The target is a Fic/DOC family protein from Eubacteriales, possibly a single domain of it: MYPWAGKVRSVDIAKSNMFCKVQFIETQADEIFGKLKNDCYLEGLPKEKFAKKAAYYFSEINALHPFREGNGRTQREFIRQLAYQSGYILHFSAISEQEMVQASIDSFVCNYKKMEALFIKIIKER

The starting binder is a nanobody (VHH), numbered sequentially along its chain: EVQLVESGGGVVQPGGSLRLSCVASRINVGNNFMAWYRQTPGNQRDWLATILPDDKTFYADSVKGRFTVSRDNAKNTVYLQMNSLRPEDTALYYCRDLLGGYWGQGTLVTVSS

In silico complex, binder last:
Amino acid sequence: MYPWAGKVRSVDIAKSNMFCKVQFIETQADEIFGKLKNDCYLEGLPKEKFAKKAAYYFSEINALHPFREGNGRTQREFIRQLAYQSGYILHFSAISEQEMVQASIDSFVCNYKKMEALFIKIIKER
Amino acid sequence: EVQLVESGGGVVQPGGSLRLSCVASRINVGNNFMAWYRQTPGNQRDWLATILPDDKTFYADSVKGRFTVSRDNAKNTVYLQMNSLRPEDTALYYCRDLLGGYWGQGTLVTVSS
Repeated sequence: MYPWAGKVRSVDIAKSNMFCKVQFIETQADEIFGKLKNDCYLEGLPKEKFAKKAAYYFSEINALHPFREGNGRTQREFIRQLAYQSGYILHFSAISEQEMVQASIDSFVCNYKKMEALFIKIIKER
Repeated sequence: EVQLVESGGGVVQPGGSLRLSCVASRINVGNNFMAWYRQTPGNQRDWLATILPDDKTFYADSVKGRFTVSRDNAKNTVYLQMNSLRPEDTALYYCRDLLGGYWGQGTLVTVSS
């Protein structure tokens, strides 16, 4: 039994018409994390490029885990750790809940512009 | 249901070492992001270390160079080797399936002279 299957079933999965994302889950996760490994865990990137790529990976990982916490806490924690290792701090506290919700909704249909803008706004050198 | 069981905590003198273990069930530690946190009374849990499926590791500055996260996939177990322990390392230590959001019950480490 995959622990993910229970969480997906129990969380409110209302979006039956997602255009760019596969709803499931183990194969999708392997692909996302394989891409991250191939991107060298975003090490060595200039601040703006880091922010844009981090926004992409945050959005993709968030799509895998929206059901357990509902607000992206675990995904923010992972991306914060990733940034920390690359010499950056992501000040998520500067993003309102409404801003994060709006950016997340757009990212489910692969429009990452709002999320990128938020990450560029909150990223600082460590 | 995912279960994470930490062990290896205890009382140790400053400068000492401990190895914590986290045995997992219902998930494969080799395919998940596994992390260690700690908590002192009245404070939020602080992240310490993370290990990814390909053995990439991340560390908080407060423990980098002193703590090492590792795993043994055959035993489905994650380890935290803690060296050069200080009194401020006294805390309840938690294993976590980071993206699944599951926590263990914690194991207590006390560093005192």

All structures and binding outcomes described here are computed predictions, not experimental measurements.

The first trial combines F33→M in the binder's CDR1 with T50→Y and F58→N in CDR2. Binder F33 lies against target F33 and F78, T50 hydrogen-bonds to target Q81, and F58 contacts target L82 and Q85. The variant scores far below the starting design, which remains the running best. No reliable binding mode emerges. Losing two aromatic rings and crowding Q81 could both contribute, but the effects cannot be separated.

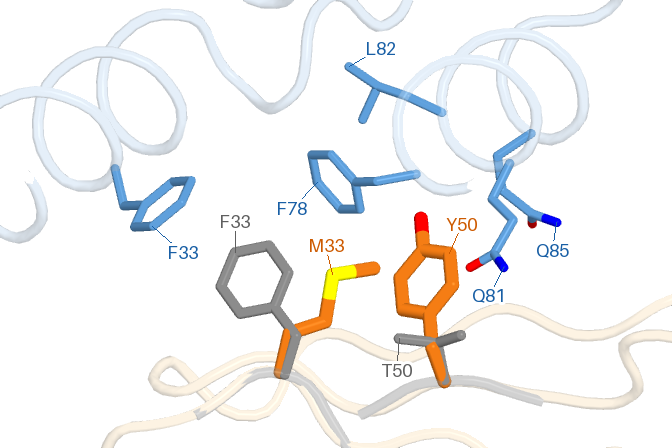
Binder F33→M and T50→Y overlaid on the earlier pose near target F33, F78 and Q81, with old side chains gray, new ones orange and target residues blue. Dashes in these pictures mark polar contacts in a single prediction; the text counts only contacts that most of the models share.

The next trial makes N28→T in CDR1, F58→L, and L98→P in CDR3. N28 has no consistent target contact, F58 meets target L82 and Q85, and L98 rests on target E77 and F78. Together the substitutions are predicted to impair binding severely and are discarded. The binder's placement becomes uncertain, perhaps because nonpolar surface shrinks and proline constrains CDR3.

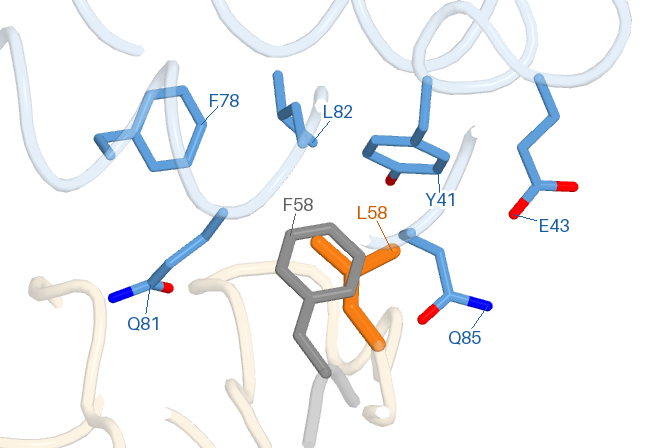
Binder F58→L near target F78, Q81, L82 and Q85.

Y59→N alters a CDR2 residue whose backbone hydrogen-bonds to target Q85. The substitution is favored by the calculation and enters the running best. The bond persists, as it needs no particular side chain, and neighboring F58 now also reaches target Q81. The benefit may therefore be indirect, through the way CDR2 settles.

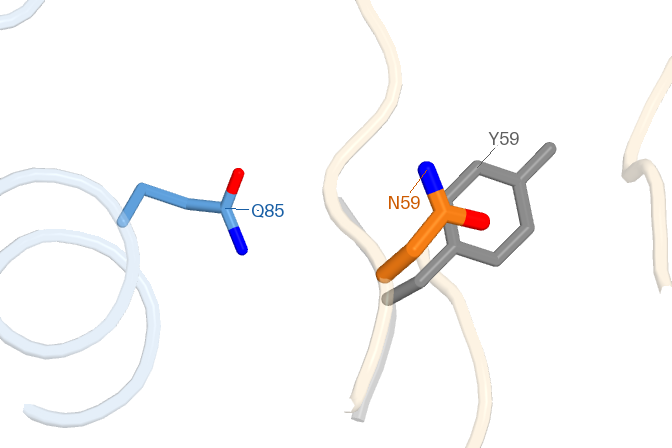
Binder Y59→N beside target Q85.

G100→N adds a side chain at a CDR3 position with no stable target contact. This variant is predicted to bind far more weakly and is set aside. It has no well-defined docking, and the contacts do not explain why it fares poorly in this background.

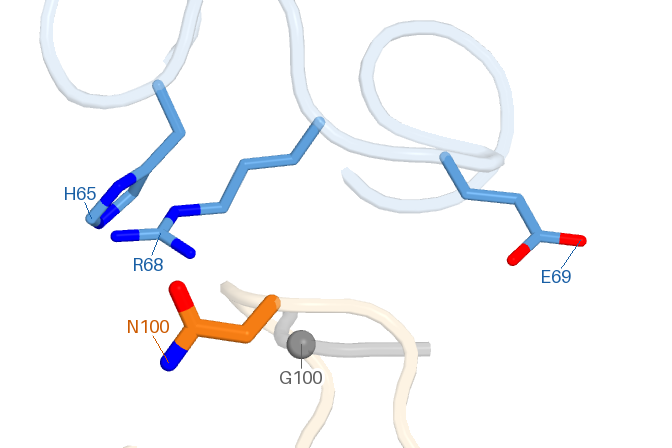
Binder G100→N near target H65, R68 and E69.

Binder F33→W enlarges the ring that sits against target F33 and F78. The calculation strongly disfavors it, so phenylalanine stays. No dependable complex is obtained, which suggests that an indole is too bulky for this spot between helical aromatic residues.

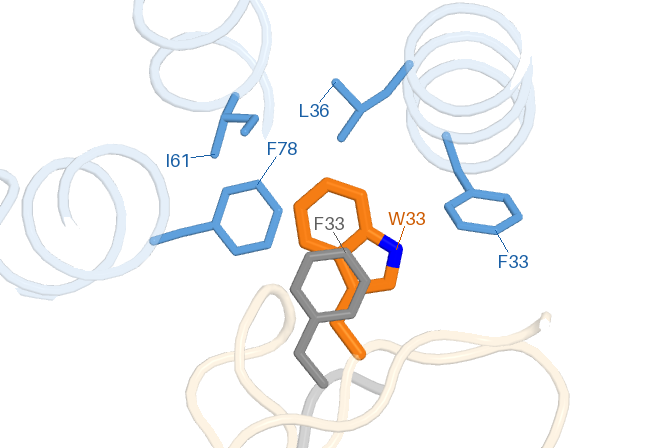
Binder F33→W among target F33, L36, I61 and F78.

In CDR2, D54→N replaces a carboxylate with an amide on a residue that touches target K37 and hydrogen-bonds to target Y41. A large reduction in affinity is expected, and the running best is unchanged. The variant cannot be placed with confidence. Asparagine can still form hydrogen bonds, so the contacts leave the size of the effect unexplained.

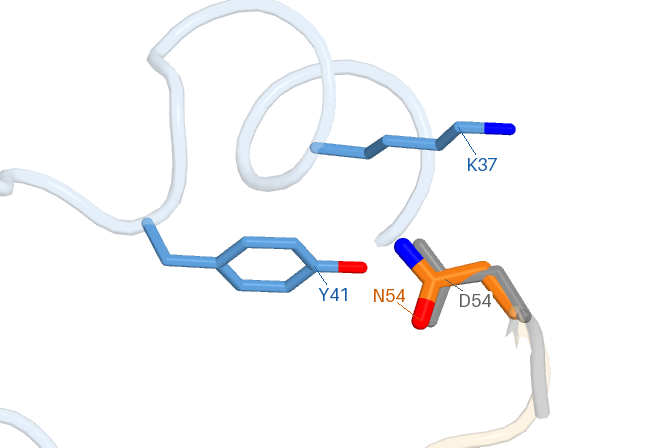
Binder D54→N overlaid on the earlier pose, with target K37 and Y41.

L52→E puts a charge on the CDR2 residue that leans against target Y41. It scores far below the running best and is dropped. The pose is unresolved, plausibly because a carboxylate is costly to shield from water against an aromatic ring.

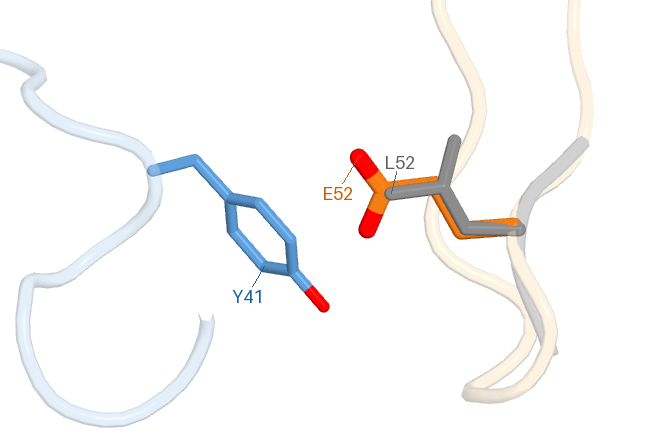
Binder L52→E overlaid on the earlier pose, with target Y41.

T50→D, F58→S and L99→N are tried together. T50 hydrogen-bonds to target Q81, and F58 covers target Q81, L82 and Q85. L99, in CDR3, contacts target F33 and F78 and makes a backbone hydrogen bond to target T74. The set is strongly disfavored by the calculation and is not kept. No convincing complex forms, probably because polar groups replace hydrophobic ones, although no single substitution can be blamed.

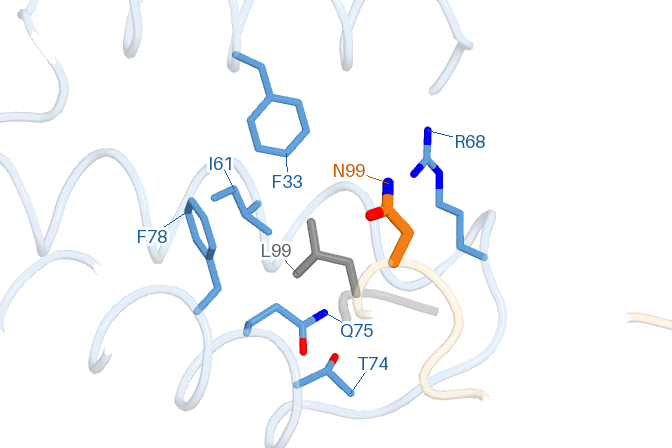
Binder L99→N overlaid on the earlier pose, with target F33, I61, T74 and F78.

F58→W expands the ring lying across target Q81, L82 and Q85. The variant is predicted to bind much more tightly and becomes the running best. Tryptophan keeps those contacts and extends to target Y41 and F78, while L99 loses its backbone bond to target T74. The broader ring likely buries more of this helix face.

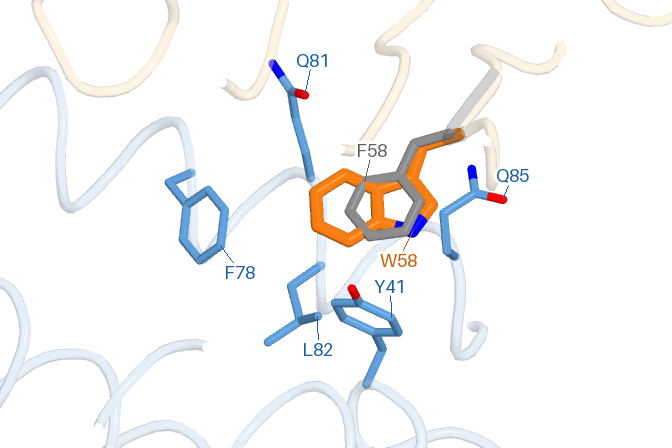
Binder F58→W with target Y41, F78, Q81, L82 and Q85.

D54→T returns to the residue that contacts target K37 and Y41 and hydrogen-bonds to the latter. Predicted binding is essentially unchanged, and aspartate is retained. Threonine still touches K37 but loses Y41, suggesting that neither the charge nor that bond is essential here.

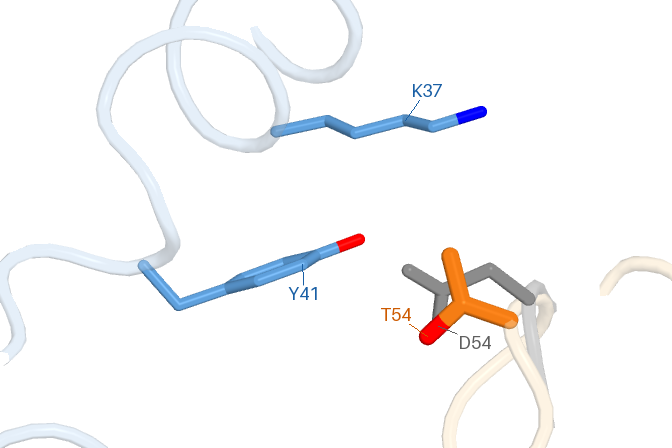
Binder D54→T beside target K37 and Y41.

The following trial joins F33→V with D54→T and G100→N. Binder F33 contacts target F33 and F78, D54 engages target K37 and Y41, and G100 only grazes target R68. The combination is expected to enhance affinity, and all three substitutions pass into the running best. V33 keeps both aromatic partners, T54 meets target F33 and K37 and hydrogen-bonds to Y41, and N100 hydrogen-bonds to target H65 and R68. Binder L52, P53 and L99 gain target F78, F33 and I61, respectively, while W58 loses target Y41 and L99 loses target F33. The smaller valine may let the loops reseat, but no substitution can take sole credit. G100→N, disfavored earlier, evidently depends on its context.

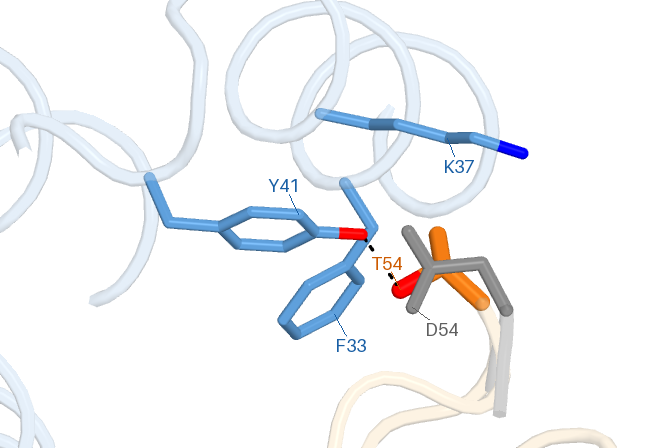
Binder D54→T with target F33, K37 and Y41, the old binder overlaid on the new pose.

G101→N modifies a CDR3 residue that just brushes target T74. It scores level with the running best and is not adopted. Asparagine makes fuller contact with T74, which apparently adds little at this edge of the site.

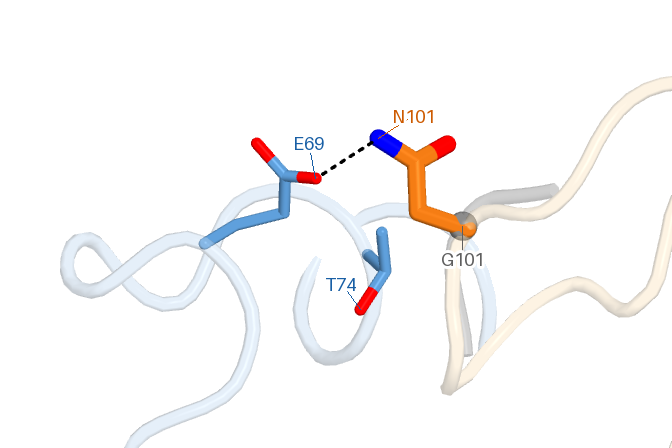
Binder G101→N near target E69 and T74.

T54→G, K56→F and W58→F all fall in CDR2. T54 contacts target F33, K37 and Y41, K56 lies on target Y41 and forms a salt bridge with target E43, and W58 spans target F78, Q81, L82 and Q85. The trio is predicted to impair binding and is rejected. G54 makes only faint contact with Y41, and F56 touches Y41 and E43 without a salt bridge. F58 falls short of F78, and N59 loses its bond to Q85. Any of these losses could contribute.

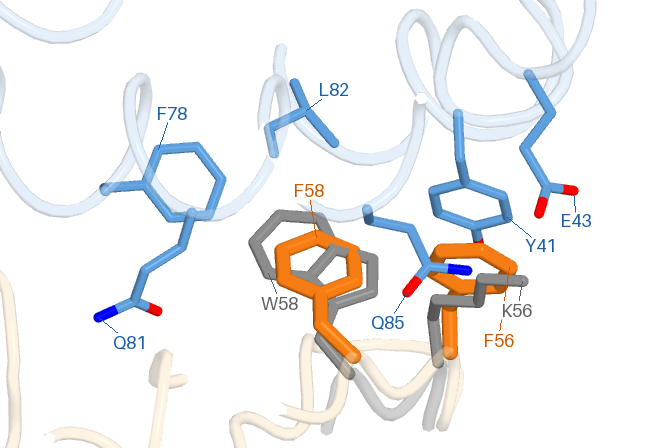
Binder W58→F and K56→F with target Y41, E43, F78, Q81, L82 and Q85.

Another trial combines V33→I, W58→H and N59→H. V33 sits against target F33 and F78, W58 covers target F78, Q81, L82 and Q85, and the N59 backbone binds target Q85. Much weaker binding is predicted, leaving the running best in place. No trustworthy pose results. The smaller, more polar ring at 58 is a plausible cause, though it is not tested alone.

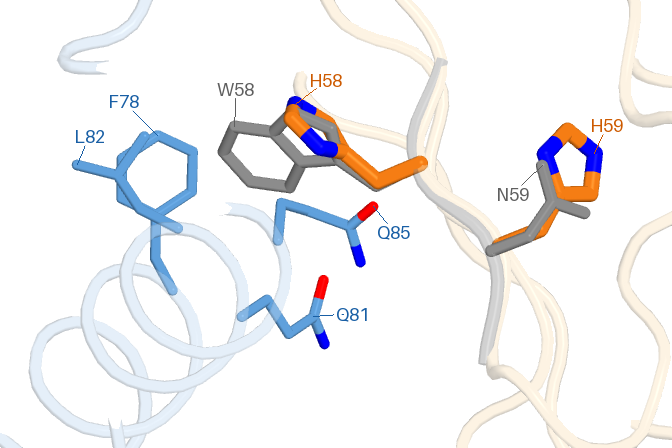
Binder W58→H and N59→H overlaid on the earlier pose, with target F78, Q81, L82 and Q85.

L52→P acts on a residue that now contacts both target Y41 and F78. It is expected to reduce affinity sharply and is not carried forward. Proline hardly reaches Y41 and misses F78. Binder T54 loses target F33, although W58 regains target Y41 and L99 regains target F33. Together with L52→E, this suggests a need for a nonpolar side chain with leucine's reach.

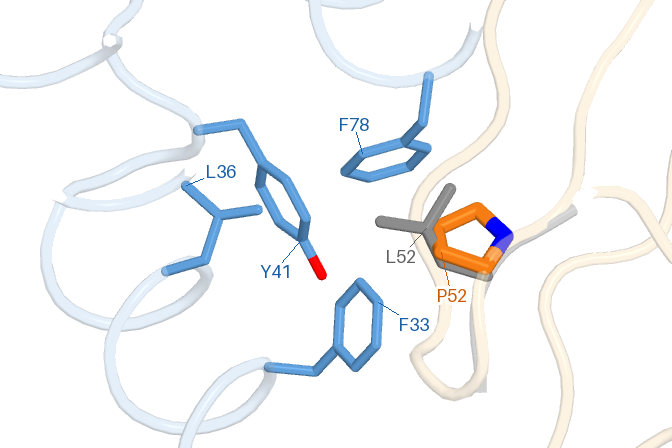
Binder L52→P among target F33, L36, Y41 and F78.

P53→R replaces the CDR2 proline that rests against target F33. The variant scores far below the running best, and proline stays. Its binding mode is uncertain. A long, charged side chain may suit this aromatic patch poorly, or the loop may rely on proline's rigidity.

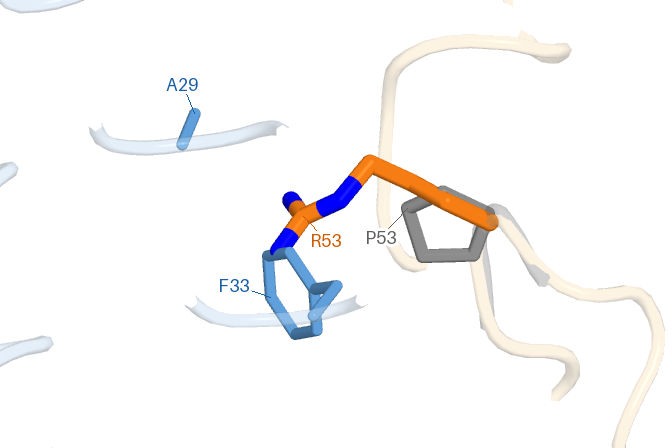
Binder P53→R overlaid on the earlier pose, with target A29 and F33.

L98→F introduces a ring where leucine meets target E77 and F78. The calculation disfavors the substitution, and leucine is kept. Phenylalanine adds contacts with target T74 and Q81, but adjacent L99 loses target I61 and F78 and the backbone bond to T74, which it has in the running best. The ring appears to gain its contacts at its neighbor's expense.

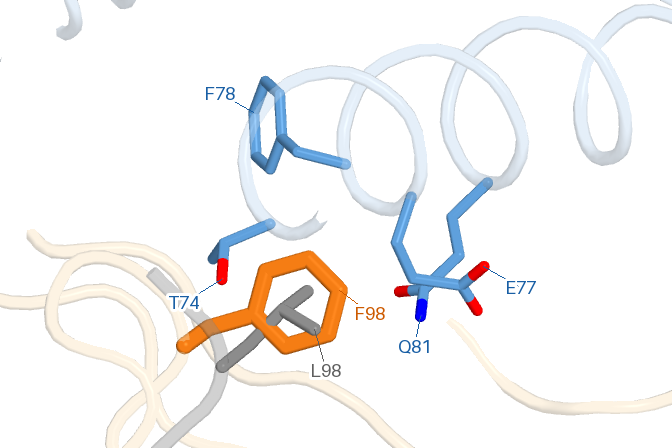
Binder L98→F with target T74, E77, F78 and Q81.

T54→D, W58→F and N100→G restore the starting residues at these positions. T54 engages target F33, K37 and Y41, W58 covers the target helix from F78 to Q85, and N100 hydrogen-bonds to target H65 and R68. The reversions are predicted to impair binding greatly and are discarded. No reliable complex remains. The variant differs from the earlier Y59→N design only in having V33, so valine probably needs support from at least one of the residues removed.

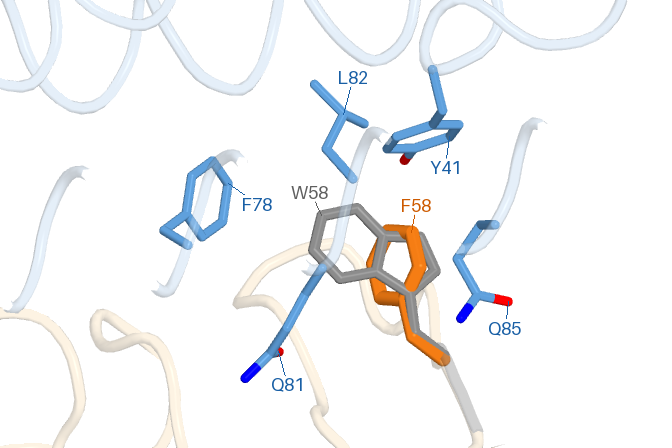
Binder W58→F overlaid on the earlier pose, with target Y41, F78, Q81, L82 and Q85.

V33→E places a carboxylate where valine contacts target F33 and F78. This is strongly disfavored by the calculation, and valine remains. The binder has no settled position, consistent with the cost of burying a charge against phenyl rings.

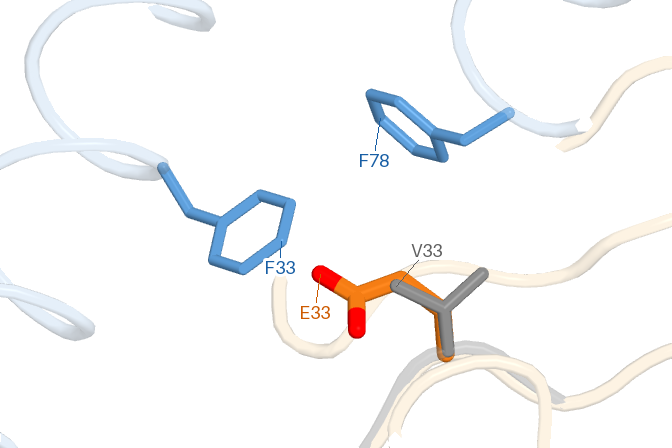
Binder V33→E overlaid on the earlier pose, with target F33 and F78.

The best design overall carries F33→V, D54→T, F58→W, Y59→N and G100→N. It has a confidently modelled interface and is predicted to bind far more tightly than the starting nanobody: EVQLVESGGGVVQPGGSLRLSCVASRINVGNNVMAWYRQTPGNQRDWLATILPTDKTWNADSVKGRFTVSRDNAKNTVYLQMNSLRPEDTALYYCRDLLNGYWGQGTLVTVSS

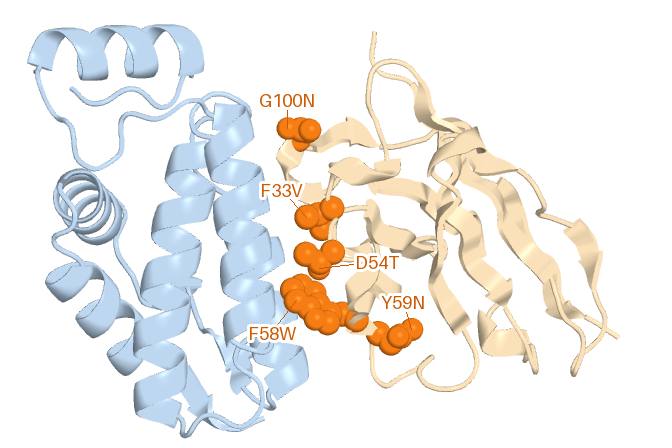
The final complex, with the target pale blue, the binder pale orange and side chains that differ from the start shown as orange spheres.

Against this target, the predictions favor nonpolar coverage of the helical surface around target F33, F78 and L82, matched in size to each position. Binder position 58 gains most clearly from a large aromatic, tryptophan. Leucine suits 52 and 98, and proline suits 53. L99 contacts target I61 and F78, although it is never varied alone. Position 33 takes phenylalanine, or valine when accompanied by T54, W58 and N100.

Polar contacts surround this core in the final model. Binder T54 hydrogen-bonds to target Y41, K56 pairs with target E43, the backbone of the favored N59 binds target Q85, and N100 bonds to target H65 and R68, a benefit that appears to depend on context. Binder T50 and framework Y37 and W47 hydrogen-bond to target Q81, and framework D61 engages target Y84 and R126, but none of these is tested individually.

The predictions argue against glutamate at binder 33 or 52, arginine at 53, asparagine at 54, proline at 52, and extra bulk such as tryptophan at 33 or phenylalanine at 98. Every combination that shrinks the side chain at 58 is also disfavored.